# Fitting a nanobody to a RelE/ParE family toxin

The surface this nanobody covers combines an N-terminal strand, neighbouring helices and an adjoining loop. It belongs to a type II toxin-antitoxin system RelE/ParE family toxin from Alphaproteobacteria.

Target sequence: MRRLIWSTDAIDDLGAIRSWIAETHPQAASRVATALVDAANSLVAFPNRGRPVRSGVRELTTVRPYVIRYVVLSDEVRIAFIRHTARRPES

Starting nanobody: QVQLVESGGGLVQAGGSLRLSCTASGYTFGIALMAWYRQAPGKERELVAAIVISGTGHYADSVKGRFTISRDNTKNTVSLQMDSLKPEDTAVYYCNALQQPGLSSPNRTFWGQGTQVTVSS

Computed backbone of the complex, before any changes:
């Protein structure tokens, strides 16, 4: 079974998402944060659930409207960042 | 620090059903994912199903529609209902748990001893 590693950026993203929603909808903030963590945990068992972006890099979109970007390595899954689809940075 | 004990294996004819159960004990704080794996003789251990803390289950393609994973977070129990069993489902089934108390902490994984499932034609 692969290890699950959260980058500092991804942890910060989760916190920012939770705080932003909680300003107006505190129970929804908790539900969204829990759903994002659950989705990430499932990737340990099913790393190919997300769509491929490039070699070894995938995105999971099951917790709308957020995108979880992650990297699949031989012995670990790394959560790189979480973005809102309407706020994706220009690449 | 987490012990996993499986039960419910046995011999069943093709088309039959079995329900596997696994209970976690010890320091169970932070168990985020529970899963069932199986290993047939001469084959590698393969994932069968996994369930996250919210109760969402995920399945290997070979068992979708036939197997159902569920968990009881108050009893730290995961179950696998196996219906429409086939001889190719014959294997030792292992319970697995992923423990991650915090996002910046390394996760830990634990395995049960396994329970034999034999499906005869």
């Amino acid at each position: 079974m692969r290890r699950l590693i959260w980058s500092t950026d991804a942890i910060d993203d989760l916190g920012a998402i939770r705080s932003w929603i909680a300003e107006t909808h505190p129970q929804a903030a908790s539900r969204v944060a829990t759903a994002l963590v659950d989705a990430a945990n499932s990737l340990v068992a099913f790393p190919n659930r997300g769509r491929p972006v490039r070699s070894g890099v995938r995105e999971l979109t099951t917790v709308r409207p957020y995108v979880i970007r992650y990297v699949v390595l031989s012995d670990e899954v790394r959560i790189a960042f979480i973005r809102h689809t309407a706020r994706r940075p220009e690449s | 620090q987490v012990q996993l004990v499986e039960s419910g294996g046995g011999l069943v004819q093709a088309g039959g059903s079995l329900r596997l159960s696994c209970t976690a004990s010890g320091y169970t704080f932070g168990i985020a994912l529970m899963a069932w794996y199986r290993q047939a003789p001469g084959k590698e251990r393969e994932l069968v199903a996994a369930i996250v803390i919210s109760g969402t289950g995920h399945y290997a393609d070979s068992v979708k529609g036939r197997f159902t994973i569920s968990r009881d977070n108050t009893k730290n129990t995961v179950s696998l209902q196996m219906d429409s069993l086939k001889p190719e489902d014959t294997a030792v089934y292992y319970c697995n748990a992923l423990q991650q108390p915090g996002l910046s902490s390394p996760n830990r994984t634990f395995w049960g001893q396994g329970t034999q499932v034999t499906v005869s034609s």

All structures and outcomes here are computed predictions, not assay results. Numbering runs sequentially along each chain, without an antibody numbering scheme. Every substitution is in the binder, and each mutant is built on and compared with the current lead, initially the starting nanobody.

## Mutant 1

Gln100→Gly and Leu103→Ile alter CDR3. Gln100 grazes target Leu4, Trp6 and Asn41, while Leu103 nestles against target Trp6, Ile11 and Val37. The modelled interface deteriorates sharply. Gly100 makes no lasting contact, and Ile103 retains only target Ile11. Isoleucine's branching may fit this hydrophobic patch poorly, though glycine could also loosen the loop.

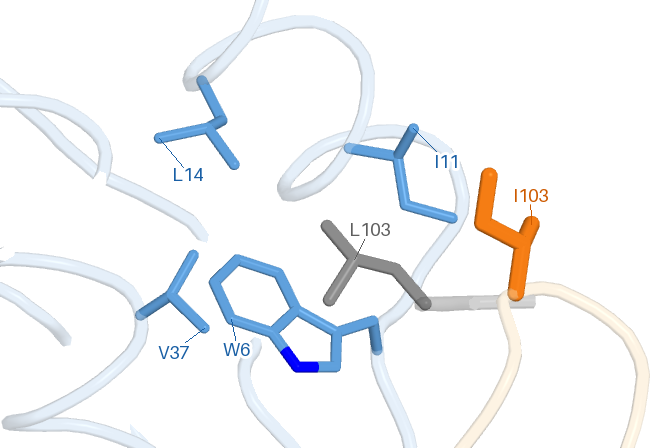
Leu103→Ile beside target Trp6, Ile11, Leu14 and Val37, with the old side chain gray, the new one orange and target residues blue. The close-ups each come from a single predicted structure, whose polar contacts are dashed; a bond that most other predictions lack is treated as absent in the text.

## Mutant 2

Leu33→Glu replaces a CDR1 residue lightly touching target Asn41, Ser42 and Ala45. Ser54→Gln replaces a CDR2 residue hydrogen-bonded to target Asp38. The mutant is predicted to bind far worse, and the model cannot place it reliably. Burying a charge or disturbing the Asp38 bonds could be responsible.

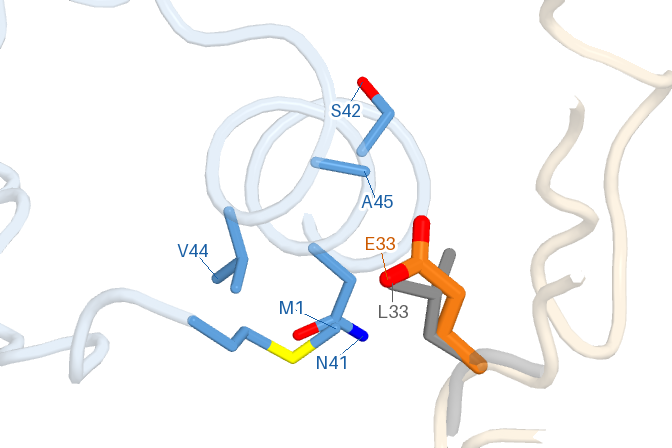
Leu33→Glu, overlaid on the earlier pose, near target Met1, Asn41, Ser42, Val44 and Ala45.

## Mutant 3

His58→Trp enlarges a CDR2 side chain lying against target Ser42, Phe46 and Arg49. This is expected to hurt. Tryptophan keeps those partners and binder Gln100 gains a hydrogen bond to target Asn41, but binder Asn107 loses its bond to the target Leu4 backbone. The larger ring may nudge the binder out of register.

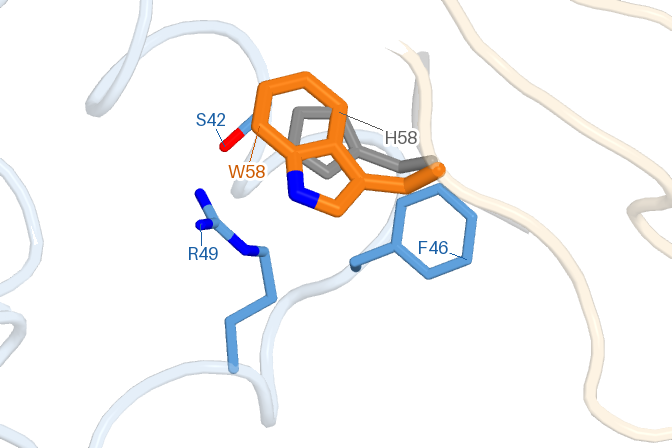
His58→Trp with target Ser42, Phe46 and Arg49.

## Mutant 4

Val52→Pro changes a CDR2 contact with target Asp38 and Ser42, and Asn96→His a CDR3 contact with target Met1. Predicted binding is much weaker, with no dependable binding position. Proline may distort CDR2, although the histidine could also contribute.

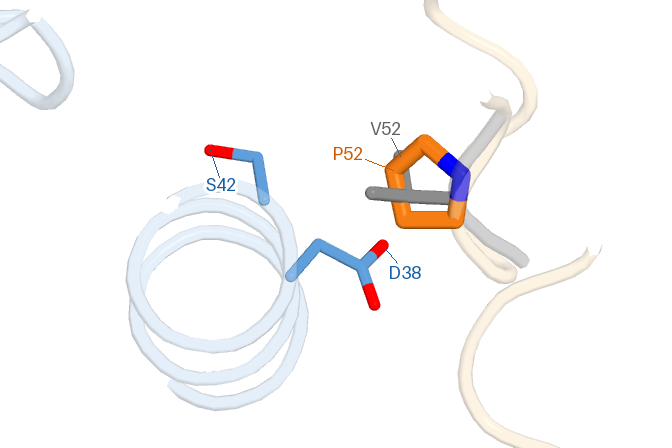
Val52→Pro with target Asp38 and Ser42.

## Mutant 5

His58→Met revisits the contact with target Ser42, Phe46 and Arg49, while Thr109→Tyr changes a CDR3 residue resting on target Met1. The modelled interface improves, and this becomes the current lead.

Both positions keep their partners, and Tyr109 adds a hydrogen bond to the target Arg2 backbone. Binder Ala32 now meets target Asn41, while binder Asn96 leaves target Met1. Methionine's flexibility and tyrosine's reach are plausible advantages, but their contributions cannot be separated.

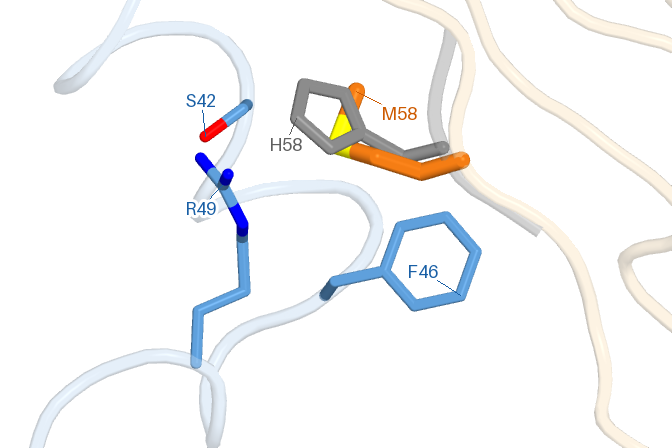
His58→Met with target Ser42, Phe46 and Arg49.

## Mutant 6

Ala32→Thr enlarges the CDR1 residue touching target Asn41. Predicted binding is essentially unchanged, so the current lead stays. Threonine keeps that contact, and binder Tyr109 picks up target Val44. The site apparently tolerates a little extra bulk.

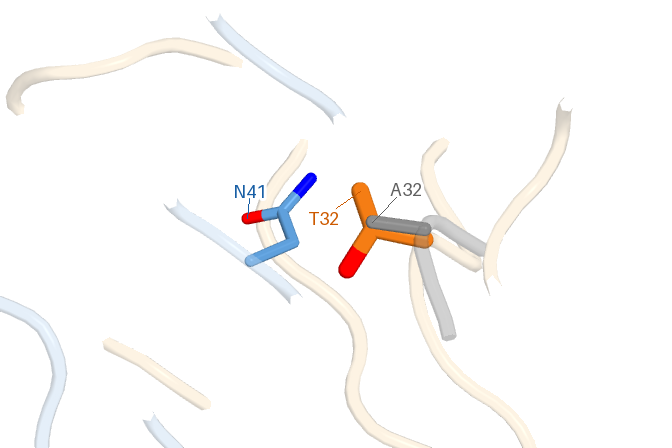
Ala32→Thr beside target Asn41.

## Mutant 7

Ala32→Tyr places a ring beside target Asn41, and Tyr109→Ser shortens the residue engaging target Met1 and Arg2. Together they are expected to hurt badly. Tyr32 additionally reaches target Leu4, but Ser109 has no stable partner and binder Leu103 loses target Val37. Serine is probably too short, though Tyr32 may also crowd the interface.

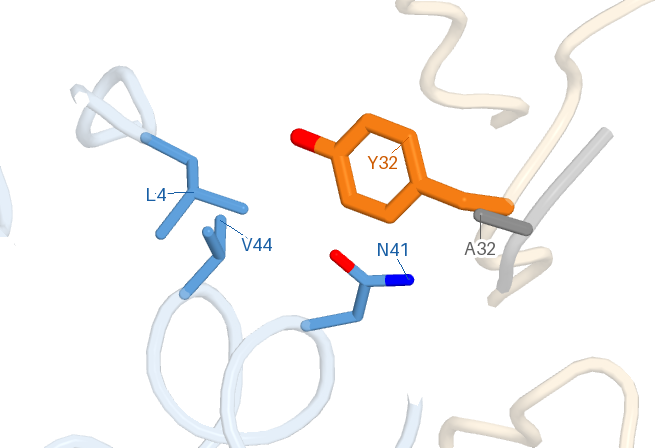
Ala32→Tyr with target Leu4, Asn41 and Val44.

## Mutant 8

Tyr59→Phe removes a hydroxyl from a CDR2 residue skimming target Phe46. Tyr109→Arg replaces the ring engaging target Met1 and Arg2. The mutant is predicted to bind far more weakly.

Phe59 remains peripheral. Arg109 touches target Met1 and Val44 without the backbone hydrogen bond, and binder Asn107 slips off target Arg3. Positive charge may be unwelcome beside this arginine-bearing terminus.

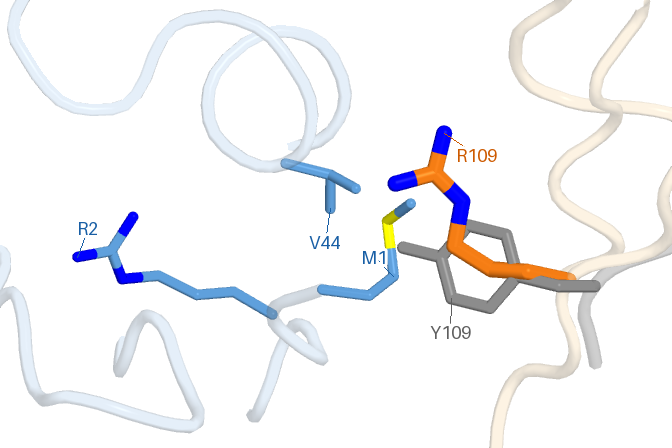
Tyr109→Arg with target Met1, Arg2 and Val44.

## Mutant 9

Leu33→Phe and Ala50→Thr enlarge residues in light contact with the target, the first at Asn41, Ser42, Val44 and Ala45, the second at Ala45 and Phe46. The modelled interface deteriorates greatly. Phe33 presses on target Asn41 and Thr50 on target Phe46, but the binder shifts and its Val52 loses target Ser42, suggesting crowding.

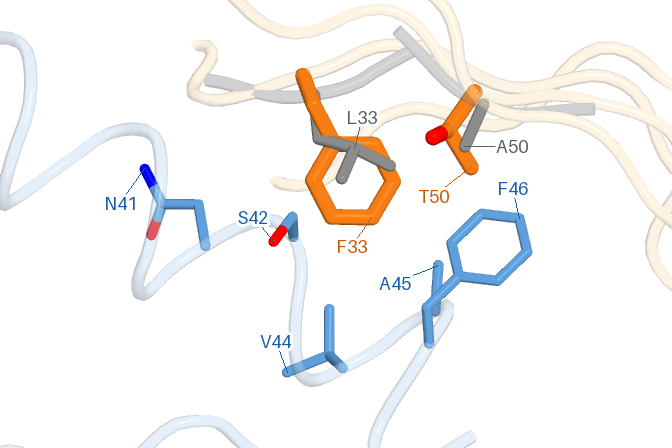
Leu33→Phe and Ala50→Thr with target Asn41, Ser42, Val44, Ala45 and Phe46.

## Mutant 10

Leu103→Phe changes the contact with target Trp6, Ile11 and Val37, and Tyr109→Trp the contact with target Met1 and Arg2. Much worse binding is predicted.

Phe103 trades target Val37 for Leu14, while Trp109 touches target Met1 and Val44 but lacks the backbone bond. Binder Ala32 and Asn107 also lose contacts. Shape seems to matter more than added hydrophobic area.

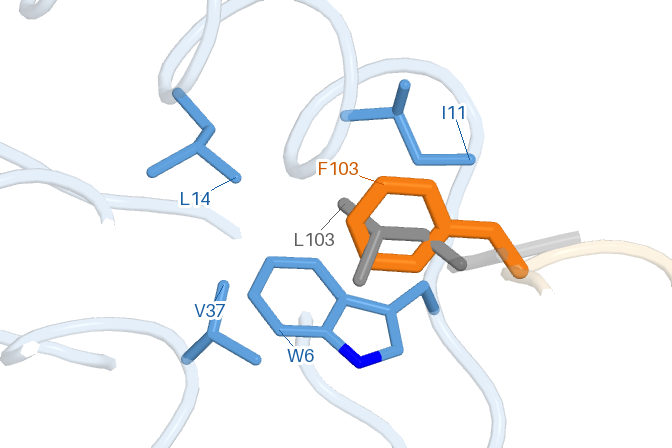
Leu103→Phe with target Trp6, Ile11, Leu14 and Val37.

## Mutant 11

Val52→Tyr alters the residue against target Asp38 and Ser42, and Tyr59→Asp the one skimming target Phe46. The pair is expected to hurt severely, and no trustworthy complex emerges. Tyrosine may not fit valine's space, or aspartate may unsettle CDR2.

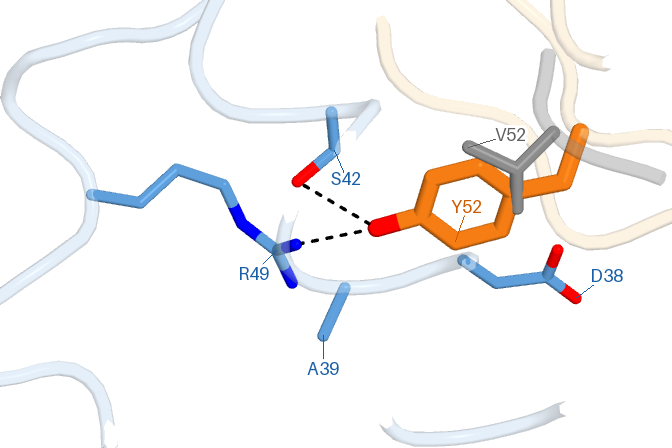
Val52→Tyr with target Asp38, Ala39, Ser42 and Arg49.

## Mutant 12

Leu33→His alone changes the residue grazing target Asn41, Ser42, Val44 and Ala45. Binding is predicted to be far weaker. Histidine also touches only lightly, and binder Met58's neighbourhood aside, the notable change is that binder Leu98 gains target Asn41. The contacts do not explain so large a loss.

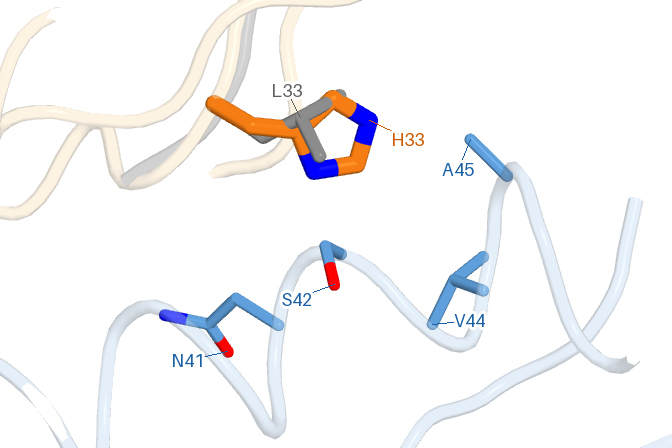
Leu33→His with target Asn41, Ser42, Val44 and Ala45.

## Mutant 13

Met58→Gln makes the contact with target Ser42, Phe46 and Arg49 polar, while Tyr109→Asp puts an acid by target Met1 and Arg2. The modelled interface deteriorates markedly.

Gln58 hydrogen-bonds to target Arg49 but loses Ser42. Asp109 only brushes target Met1, which binder Leu33, Asn96 and Leu98 now touch. These new contacts apparently cannot replace those of methionine and tyrosine.

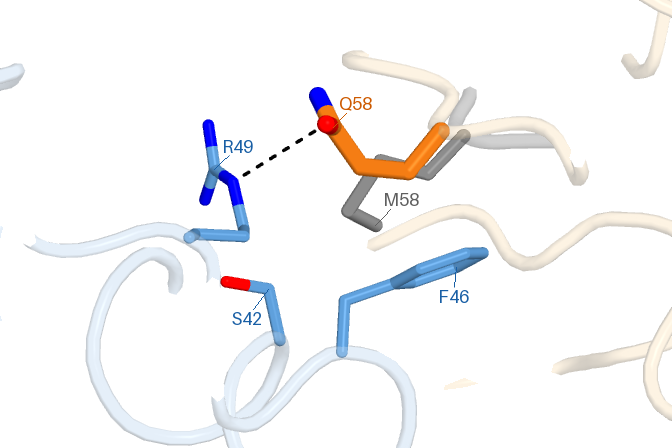
Met58→Gln with target Ser42, Phe46 and Arg49.

## Mutant 14

Leu33→Asn puts a similarly sized polar group beside target Asn41, Ser42, Val44 and Ala45. It is expected to hurt greatly. Asn33 hydrogen-bonds to the target Asn41 backbone and binder Ile53 meets target Asp38, but binder Ala32 loses target Asn41. Since every replacement tried so far fares badly, leucine's nonpolar shape may support the surrounding loops.

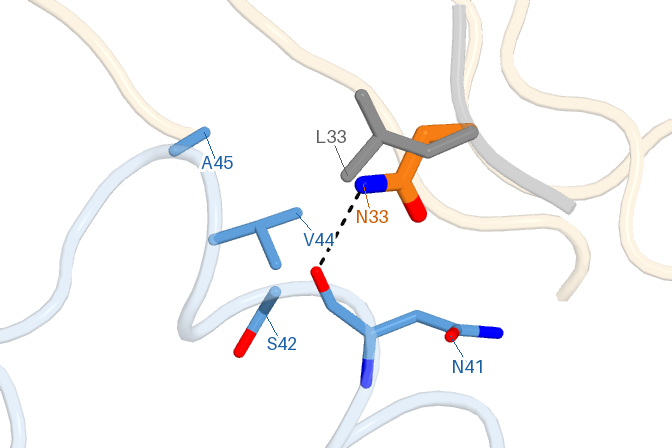
Leu33→Asn with target Asn41, Ser42, Val44 and Ala45.

## Mutant 15

Ala32→Thr returns beside target Asn41, joined by Ile53→Arg at a CDR2 position just reaching target Asp38. This mutant is predicted to bind more tightly and becomes the current lead.

The contacts hardly change. Because Thr32 alone is neutral in mutant 6, the gain probably comes from Arg53 or the combination. Attraction to the acidic target Asp38 is plausible, although no salt bridge appears.

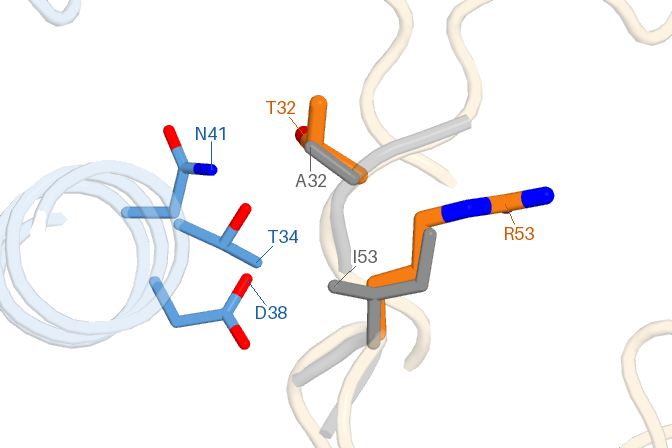
Ala32→Thr and Ile53→Arg with target Thr34, Asp38 and Asn41.

## Mutant 16

Leu33→Gln alters the light contact with target Asn41, Ser42 and Ala45, and Val52→His the closer one with target Asp38 and Ser42. Predicted binding is far worse, and the binder's placement becomes uncertain. Both substitutions exchange an aliphatic side chain for a polar one, which may fit poorly against this helix.

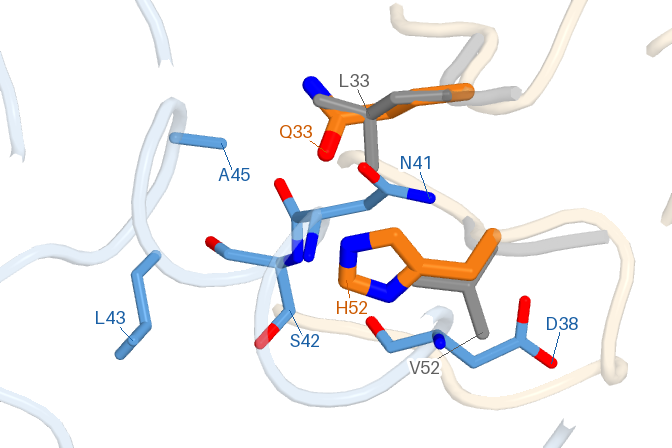
Val52→His and Leu33→Gln, overlaid on the earlier pose, near target Asp38, Asn41, Ser42, Leu43 and Ala45.

## Mutant 17

Ala50→Arg replaces a small residue against target Phe46. Asn107→Ala trims one that touches target Arg3 and Leu4 and hydrogen-bonds to the Leu4 backbone. The modelled interface deteriorates drastically, leaving no credible arrangement. Arginine may clash in the confined space, and alanine lacks the amide that could anchor the strand.

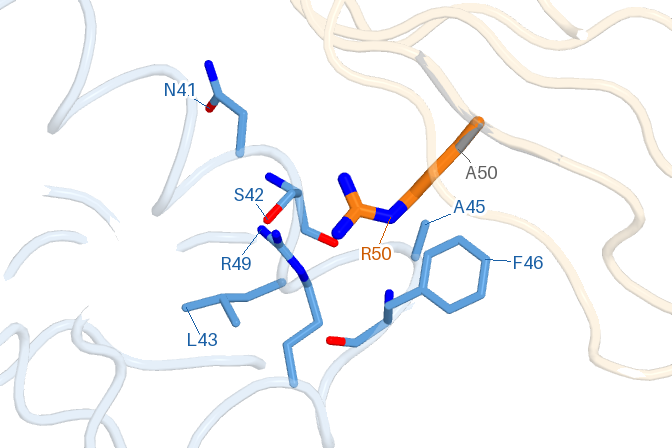
Ala50→Arg, overlaid on the earlier pose, near target Asn41, Ser42, Leu43, Ala45, Phe46 and Arg49.

## Mutant 18

Leu98→Met changes a CDR3 residue in slight contact with target Val44. The substitution is expected to help, giving a new current lead.

Met98 settles against target Asn41 and Val44. Binder Asn107 gains a hydrogen bond to the target Arg2 backbone, and binder Tyr109 rests against that residue, although binder Ala50 leaves target Phe46. The longer, unbranched chain probably fills space that leucine cannot.

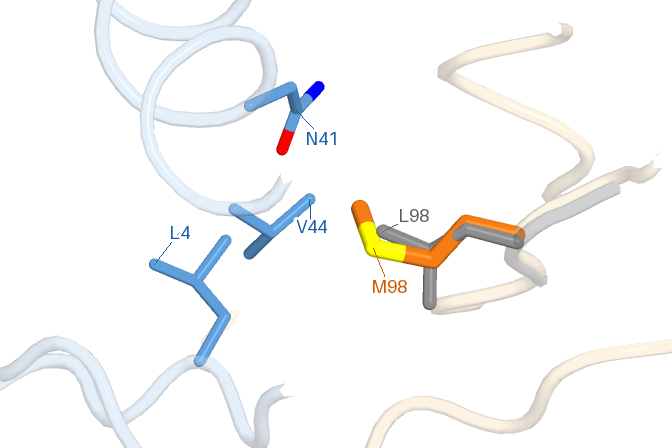
Leu98→Met with target Leu4, Asn41 and Val44.

## Mutant 19

Met58→Gln again changes the contact with target Ser42, Phe46 and Arg49, now with Tyr109→Asn beside target Met1 and Arg2. The mutant is predicted to bind much worse.

Gln58 again gains a bond to target Arg49 and loses Ser42, while Asn109 keeps only target Met1. Binder Ala50 regains target Phe46, but binder Trp111 loses target Met1. Reduced cover of the N terminus is a likely cause, though Gln58 may share responsibility.

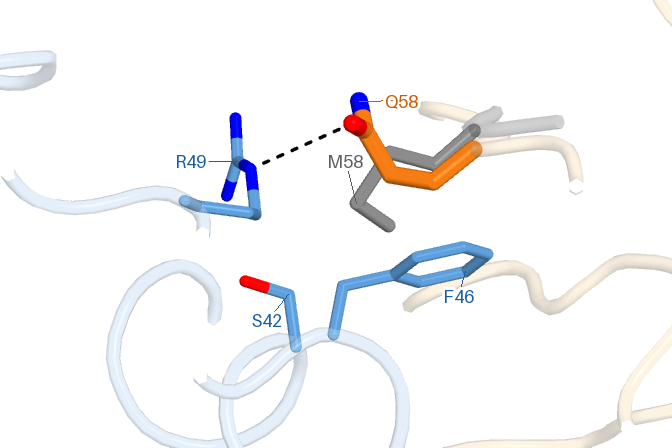
Met58→Gln with target Ser42, Phe46 and Arg49.

## The resulting design

The best design is mutant 18, carrying Ala32→Thr, Ile53→Arg, His58→Met, Leu98→Met and Thr109→Tyr. It is predicted to bind far better than the starting nanobody, with a confidently modelled interface.

Final sequence: QVQLVESGGGLVQAGGSLRLSCTASGYTFGITLMAWYRQAPGKERELVAAIVRSGTGMYADSVKGRFTISRDNTKNTVSLQMDSLKPEDTAVYYCNAMQQPGLSSPNRYFWGQGTQVTVSS

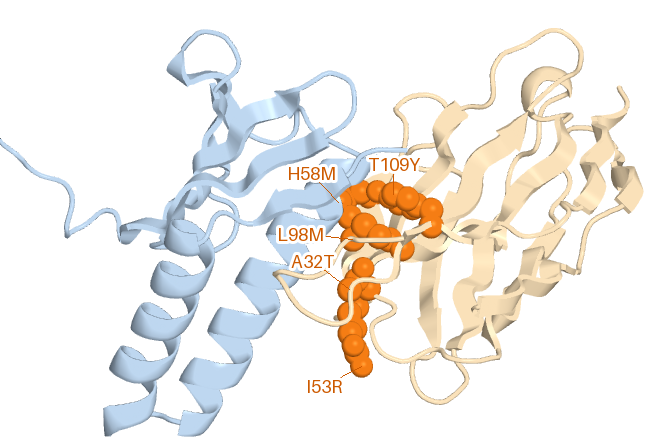
The final complex, with the target pale blue, the binder pale orange and side chains differing from the start as orange spheres.

## What the target wants

At the target's N terminus, the predictions favor nonpolar cover and backbone hydrogen bonds. Binder Tyr37, Tyr109 and Trp111 surround target Met1, while binder Gln100, Asn107 and Tyr109 bond to the backbone at target Arg2 or Leu4. Every mutant replacing Tyr109 fares much worse, though each carries a second substitution.

Elsewhere they favor well-fitted nonpolar side chains: Leu103 against target Trp6, Ile11 and Val37; Met98 against target Asn41 and Val44; and Leu47 and Met58 around target Phe46. Near target Asp38, they favor compact Val52, hydrogen-bonding Ser54 and probably a positive charge at binder position 53. Alanine or threonine suits binder position 32.

The predictions argue against replacing binder Leu33 despite its light contacts, against tryptophan at 58 and, on evidence from paired substitutions, against extra bulk at 50 or 52 and reshaping 103. A new hydrogen bond is not enough if the surrounding fit suffers.